# Shaping a minibinder against an NlpE-like protein

The target is an NlpE-like protein from Algoriphagus, and the sequence used here may cover just one domain.

Target sequence: MRKYGYFIIVALAIVSCAKQNDELARYLFNENPDISFLLVIPNAGCTECITTVEEFVSVNKQEINQGIIVFTGKISKKNIGRLGFTFDDKNIYLDTSSYFLRENFLTVYPLIIYKNGFDFRIEEISPNNPEALDSLKYVLEVN

Starting minibinder, 64 residues: SPSDADEDRLGDMLPALREALEDGDNEQALIRGRDTLRHMDEAGIEDPPIREKVEEIVRELEAQ

This is the structural model for those sequences.
């Protein structure tokens, strides 16, 4: 039961639209009513996933301003600059308290957080969800 | 300072730790968490947010 108890807690957090993520995500959407998504990028974790998302935002810089890119974990001015952004870009948020890392089970994949009525729909960009980034690309092309 | 290979290894270890946690395999999660911390120490990887999170996970598992 201890195995299932810990796993159930993790699964409920994911299914519950990451209640642990809700406060900062809600703040960002409320402060920025015109954006449609958050793209959360950790500094460490699945290296291939992270580099793929970093390349995606760099290539799609003009379109990605429909959302906010949230950098969490250890913040690197050098890395953000390499992607073509500065710390004062209006579509960049620096999660300096590491909220998305501390309040999640263990954030190792980038996240897309969409508005979804009363809640948020959260997608991990991971090997088990390879279509998540394609769905974002579709959102950028329609809007 | 840590090499690219040291950072790549961390990039493999963190998803493996996440997988053990999702599977509810607490023995593997504890091993992988401790290995991650040891690797960070030996490689000189200075990443306080990740270290603090992995330390929290290891402490919670040890308390079981």
């Amino acid at each position: 039961m201890r195995k299932y108890g810990y796993f159930i807690i993790v699964a409920l957090a994911i299914v519950s639209c990451a209640k642990q993520n809700d406060e900062l995500a809600r703040y960002l959407f409320n402060e920025n009513p015109d954006i449609s998504f958050l793209l959360v990028i950790p500094n460490a974790g699945c290296t291939e996933c992270i580099t793929t998302v970093e390349e995606f935002v760099s290539v799609n810089k003009q379109e990605i301003n429909q959302g906010i890119i949230v950098f969490t974990g250890k913040i690197s001015k050098k890395n953000i600059g390499r992607l073509g952004f500065t710390f004062d870009d209006k579509n960049i948020y620096l999660d300096t308290s590491s909220y998305f890392l501390r309040e999640n089970f263990l954030t190792v994949y980038p996240l897309i957080i969409y508005k979804n009525g009363f809640d948020f729909r959260i997608e991990e960009i991971s090997p088990n969800n390879p279509e998540a980034l394609d769905s974002l690309k579709y959102v950028l092309e329609v809007n | 300072s840590p090499s690219d290979a040291d950072e790549d290894r961390l990039g493999d270890m963190l998803p493996a730790l996440r997988e053990a946690l999702e599977d509810g395999d607490n023995e593997q999660a504890l091993i992988r968490g401790r290995d991650t911390l040891r690797h960070m120490d030996e490689a000189g990887i200075e990443d306080p947010p990740i270290r603090e999170k992995v330390e929290e996970i290891v402490r919670e598992l040890e308390a079981q």

The site on the target is mostly loops. It includes a stretch from N43 to C46, the pair G73 and K74, and a hydrophobic patch of L101, F105, L106 and V108, with charged R102 and E124 nearby. The binder meets it with helices 1 and 3 and the loop before helix 3.

Every structure and effect here comes from computer models, without experimental confirmation. Each variant makes its swaps in the best binder so far, the template, and is compared with it.

## E to K at position 22

The binder's E22 sits in helix 1, near a like charge, the target's E124. Swapping it for K gives a large predicted loss, and we keep the template. The variant finds no reliable placement. Removing a repulsion sounds helpful, so the contacts don't explain this.

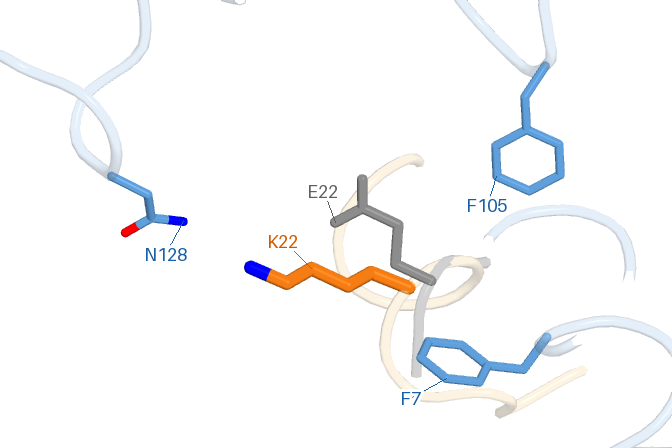
E to K at position 22, laid onto the template's pose, with the old side chain gray, the new one orange and target F7, F105 and N128 blue. These views use one predicted model apiece and draw its polar contacts as dashes; the description keeps to bonds found in a majority of the models.

## R to H at position 18

R18, also in helix 1, lies against target L106 and V108, hydrogen-bonds to the L106 backbone and forms a salt bridge with E124. With H, the binder is predicted to bind far worse, and its position becomes uncertain. This template may depend on arginine's reach and charge.

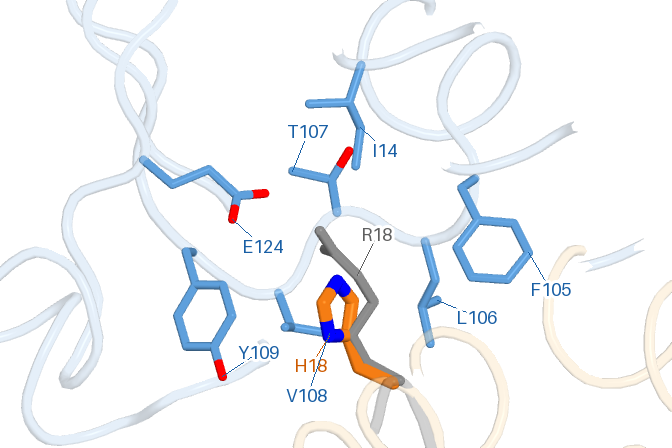
R to H at position 18, laid onto the template's pose near target L106, V108 and E124.

## I to Y at position 57

In helix 3, I57 rests on target L106. The swap to Y brings a large predicted loss. Yet the tyrosine touches F105 and L106 and hydrogen-bonds to the L106 backbone, while binder P15 gains target V108. These added contacts leave the loss unexplained.

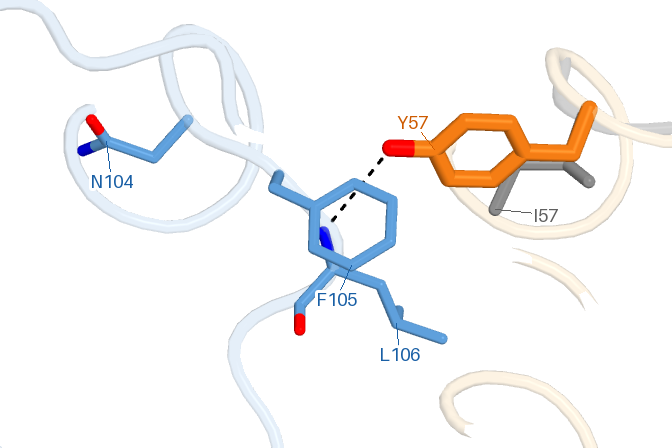
I to Y at position 57, beside target N104, F105 and L106.

## L to Y at position 21, D to A at position 47

L21 in helix 1 contacts target F105. D47, in the loop, hydrogen-bonds to target N43 and leans on K74. The double variant is predicted to bind much worse and has no dependable pose. Tyrosine may be too bulky, and alanine's side chain cannot hydrogen-bond, but either swap could be responsible.

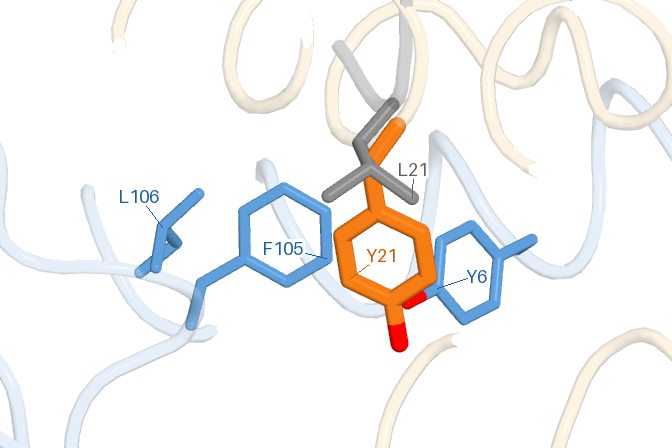
L to Y at position 21, laid onto the template's pose near target Y6, F105 and L106.

## G to Y at position 11, R to M at position 18

G11 in helix 1 grazes target G45, C46 and T47, while R18 bridges to E124. Swapping both produces a large predicted loss. The binder sits differently, with Y11 making no lasting contact and M18 against target L101, R102 and L106. Added bulk or lost charge could have displaced it.

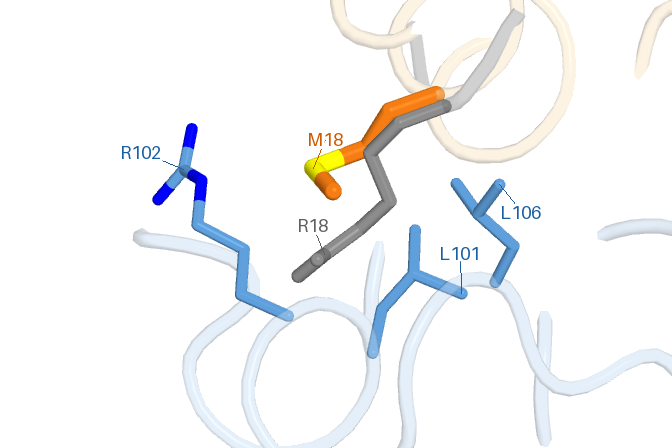
R to M at position 18, with the old binder laid onto the new pose near target L101, R102 and L106.

## P to V at position 15, E to K at position 22

P15 in helix 1 lies over target G45 and C46, and E22 is near the target's E124. Together these swaps give a predicted gain, and this becomes the template.

V15 keeps proline's partners and adds target V108. K22 has no steady partner, and binder L14 and I50 lose target G45 and L101, respectively. Since K22 alone fared badly, valine makes the difference in this pairing. It probably fits the hydrophobic surface better, and it restores a backbone NH to the helix.

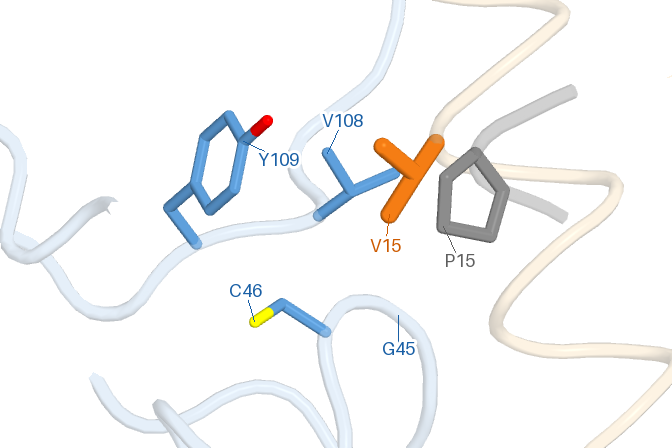
P to V at position 15, beside target G45, C46, V108 and Y109.

## R to H at position 18, on the new template

R18 now contacts target F105, L106, V108 and Y109 and still pairs with E124. With H, predicted binding is about the same, and the template keeps R. H18 touches only V108 and Y109. The swap was costly earlier, so perhaps the neighboring changes make the salt bridge less necessary.

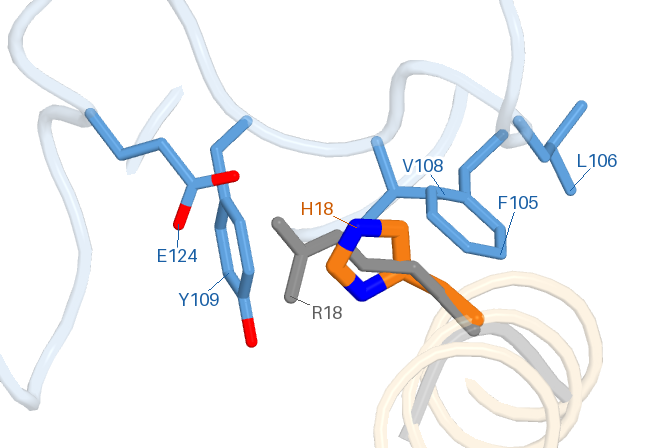
R to H at position 18, among target F105, L106, V108, Y109 and E124.

## L to I at position 14, E to A at position 19

In helix 1, L14 sits against target A44, and E19 hydrogen-bonds to target Y109. This pair of swaps is predicted to bind far worse, with no convincing placement. Isoleucine's branching near the backbone may spoil the fit, or the missing hydrogen bond may matter.

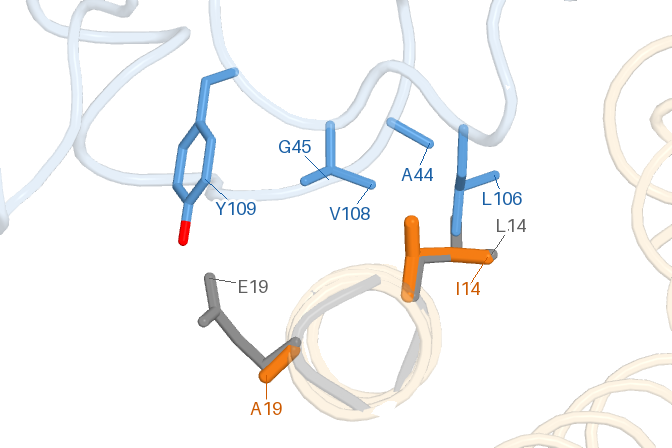
L to I at position 14 and E to A at position 19, laid onto the template's pose near target A44, G45 and Y109.

## D to Q at position 8, D to L at position 47

D8 in helix 1 only brushes target T47, while binder D47 engages target N43 and K74. The result is a large predicted loss. Q8 gains a hydrogen bond to T47, but L47 keeps only K74. Binder E46 and K53 also lose hydrogen bonds, to target K74 and N104, respectively. Losing the loop's polar contacts may outweigh what Q8 adds.

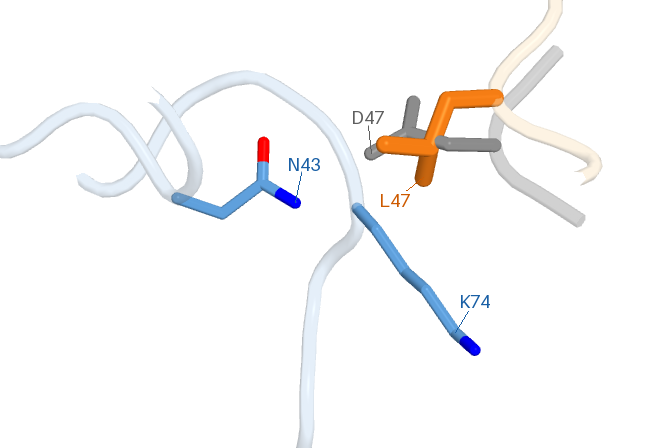
D to L at position 47, beside target N43 and K74.

## S to T at position 3

S3, near the binder's N terminus, has no regular contact with the target. T leaves the prediction essentially unchanged and is not kept. It too has no steady partner, which probably explains the indifference.

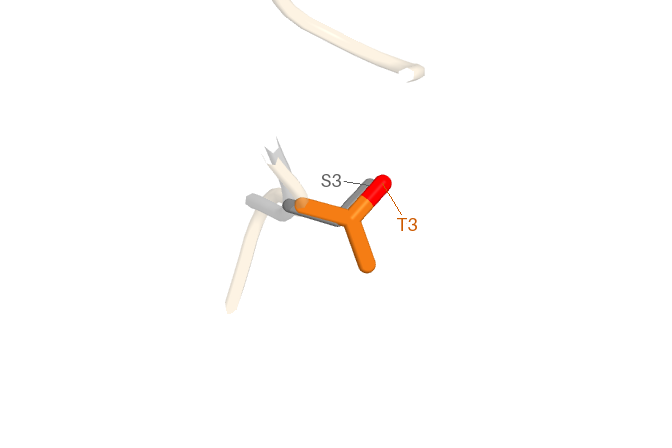
S to T at position 3, with no target residue close enough to draw.

## E to D at position 46, D to T at position 47

Binder E46 hydrogen-bonds through its backbone to target K74, and D47 contacts N43 and K74. These loop swaps are predicted to weaken binding greatly. Both new residues only skim their partners. Binder L14 gains target L106, but L21 loses F105 and K53 loses L106. The loop may help seat both helices, though we cannot separate the swaps.

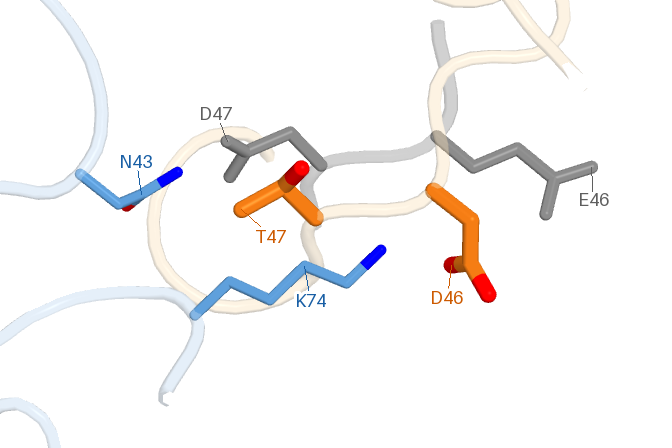
E to D at position 46 and D to T at position 47, near target N43 and K74.

## K to V at position 53

K53 in helix 3 lies along target L101 and L106 and hydrogen-bonds to the backbone of R102 and N104. The valine variant is predicted to bind better and becomes the template.

V53 gives up those hydrogen bonds and nestles against L101, R102 and L106. Binder L14 gains target L106, I50 regains L101, and E56 forms a salt bridge with R102. A compact hydrophobic side chain probably suits these leucines, and removing a positive charge beside R102 may help.

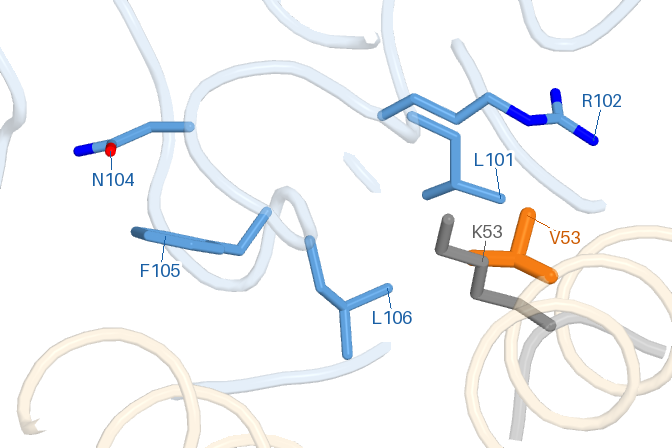
K to V at position 53, among target L101, R102, N104, F105 and L106.

## D to E at position 8

Binder D8 lightly touches target T47. Lengthening it to E makes no real predicted difference, so D stays. The contact remains marginal, which is likely why.

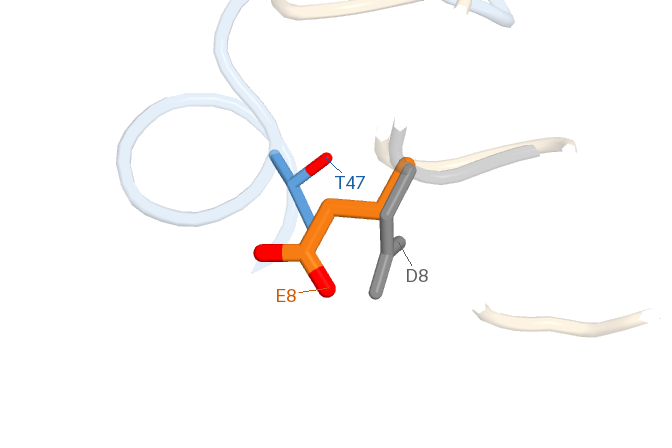
D to E at position 8, near target T47.

## K to E at position 22, P to Y at position 49

K22 just reaches target F105, and P49 in helix 3 rests on target G73. Here we get a predicted loss. Y49 adds K74 and binder E52 pairs with target R102, but E22 again sits near E124, and binder R18 loses L106. Repulsion or the bulky ring could be the cause.

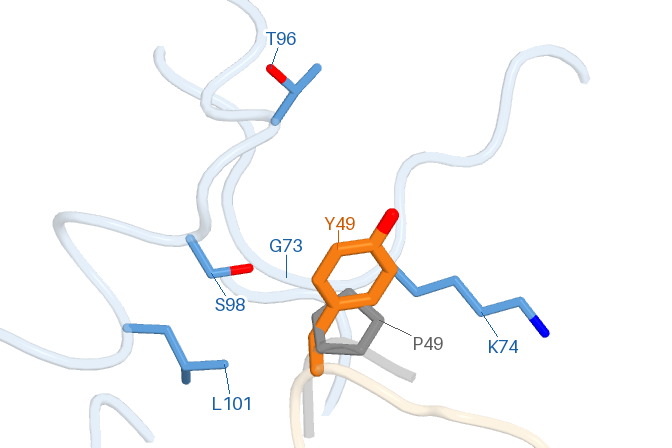
P to Y at position 49, near target G73, K74, S98 and L101.

## R to E at position 18, V to Q at position 53

R18 contacts target L106 and V108, bonds to the N104 backbone and pairs with E124. V53 sits against L101, R102 and L106. The variant is predicted to bind far worse. It adopts another pose, with E18 paired to target R102 and Q53 hydrogen-bonded to the F105 backbone. Reversing the charge facing E124, or putting a polar group among the leucines, may drive the move.

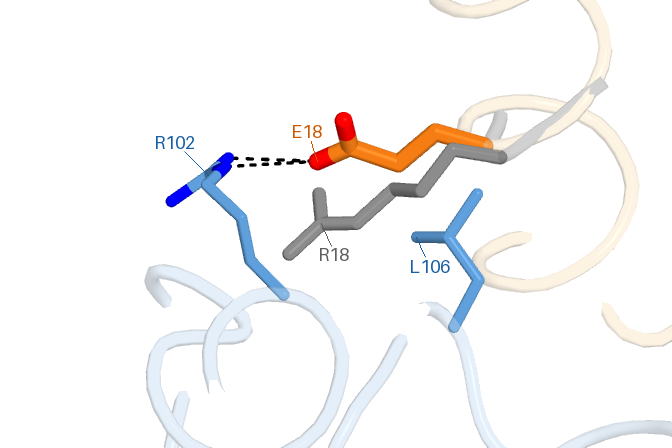
R to E at position 18, with the old binder laid onto the new pose near target R102 and L106.

## Q to I at position 64

The binder's last residue, Q64, makes glancing contact with target V10. With I, predicted binding holds level, and the template stands. I64 finds no stable partner, so this end probably contributes little.

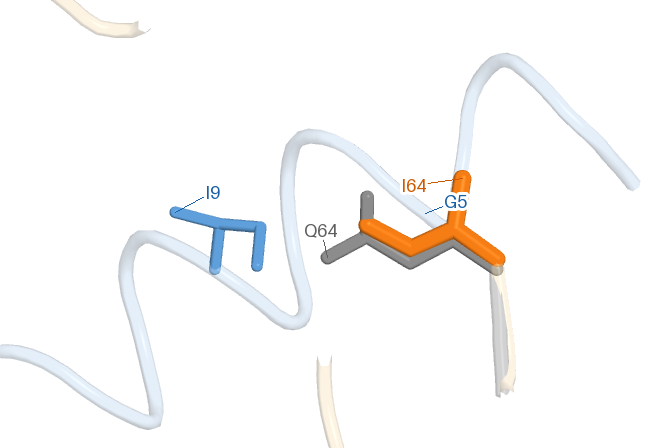
Q to I at position 64, with the old binder laid onto the new pose near target G5 and I9.

## G to T at position 11

Binder G11 faintly contacts target G45. Threonine causes a large predicted loss. It presses against G45, the pose shifts, and binder L14 loses target A44. Together with the earlier tyrosine variant, this suggests little room for a side chain.

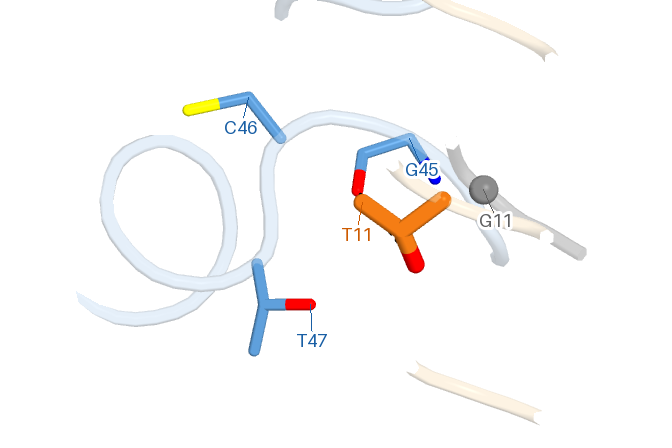
G to T at position 11, beside target G45, C46 and T47.

## The resulting design and what the target wants

The best design carries P to V at position 15, E to K at position 22 and K to V at position 53. It is predicted to bind far better than the start, with a confidently modelled interface.

Final sequence: SPSDADEDRLGDMLVALREALKDGDNEQALIRGRDTLRHMDEAGIEDPPIREVVEEIVRELEAQ

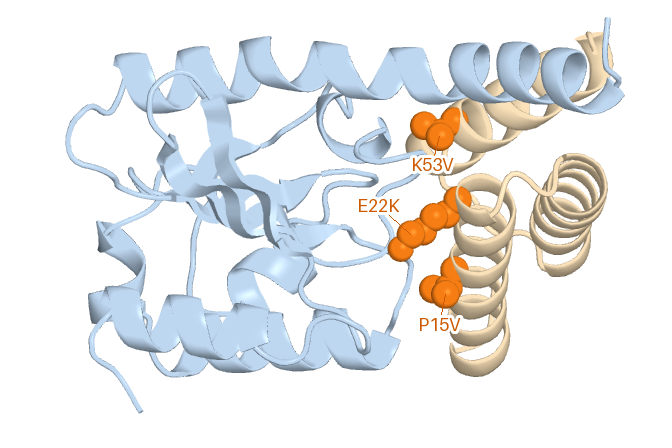
The final complex, with the target pale blue, the binder pale orange and the side chains that differ from the start as orange spheres.

The predictions favor compact hydrophobic residues on both helices: V15 against target G45, C46 and V108, and V53 against L101, R102 and L106. Binder L14, L17, L21 and I50 complete that surface.

Around it, the favored design pairs binder R18 with target E124 and binder E56 with target R102, although H is tolerated at position 18 alongside V15 and K22. K22 itself shows no benefit alone. The loop appears to want D47 for target N43 and K74, with the caveat that every replacement came with another swap.

The predictions argue against added bulk at position 11 and tyrosine at position 57 and, less certainly, against negative charge facing E124. The binder's ends look permissive, and extra contacts do not by themselves mean better predicted binding.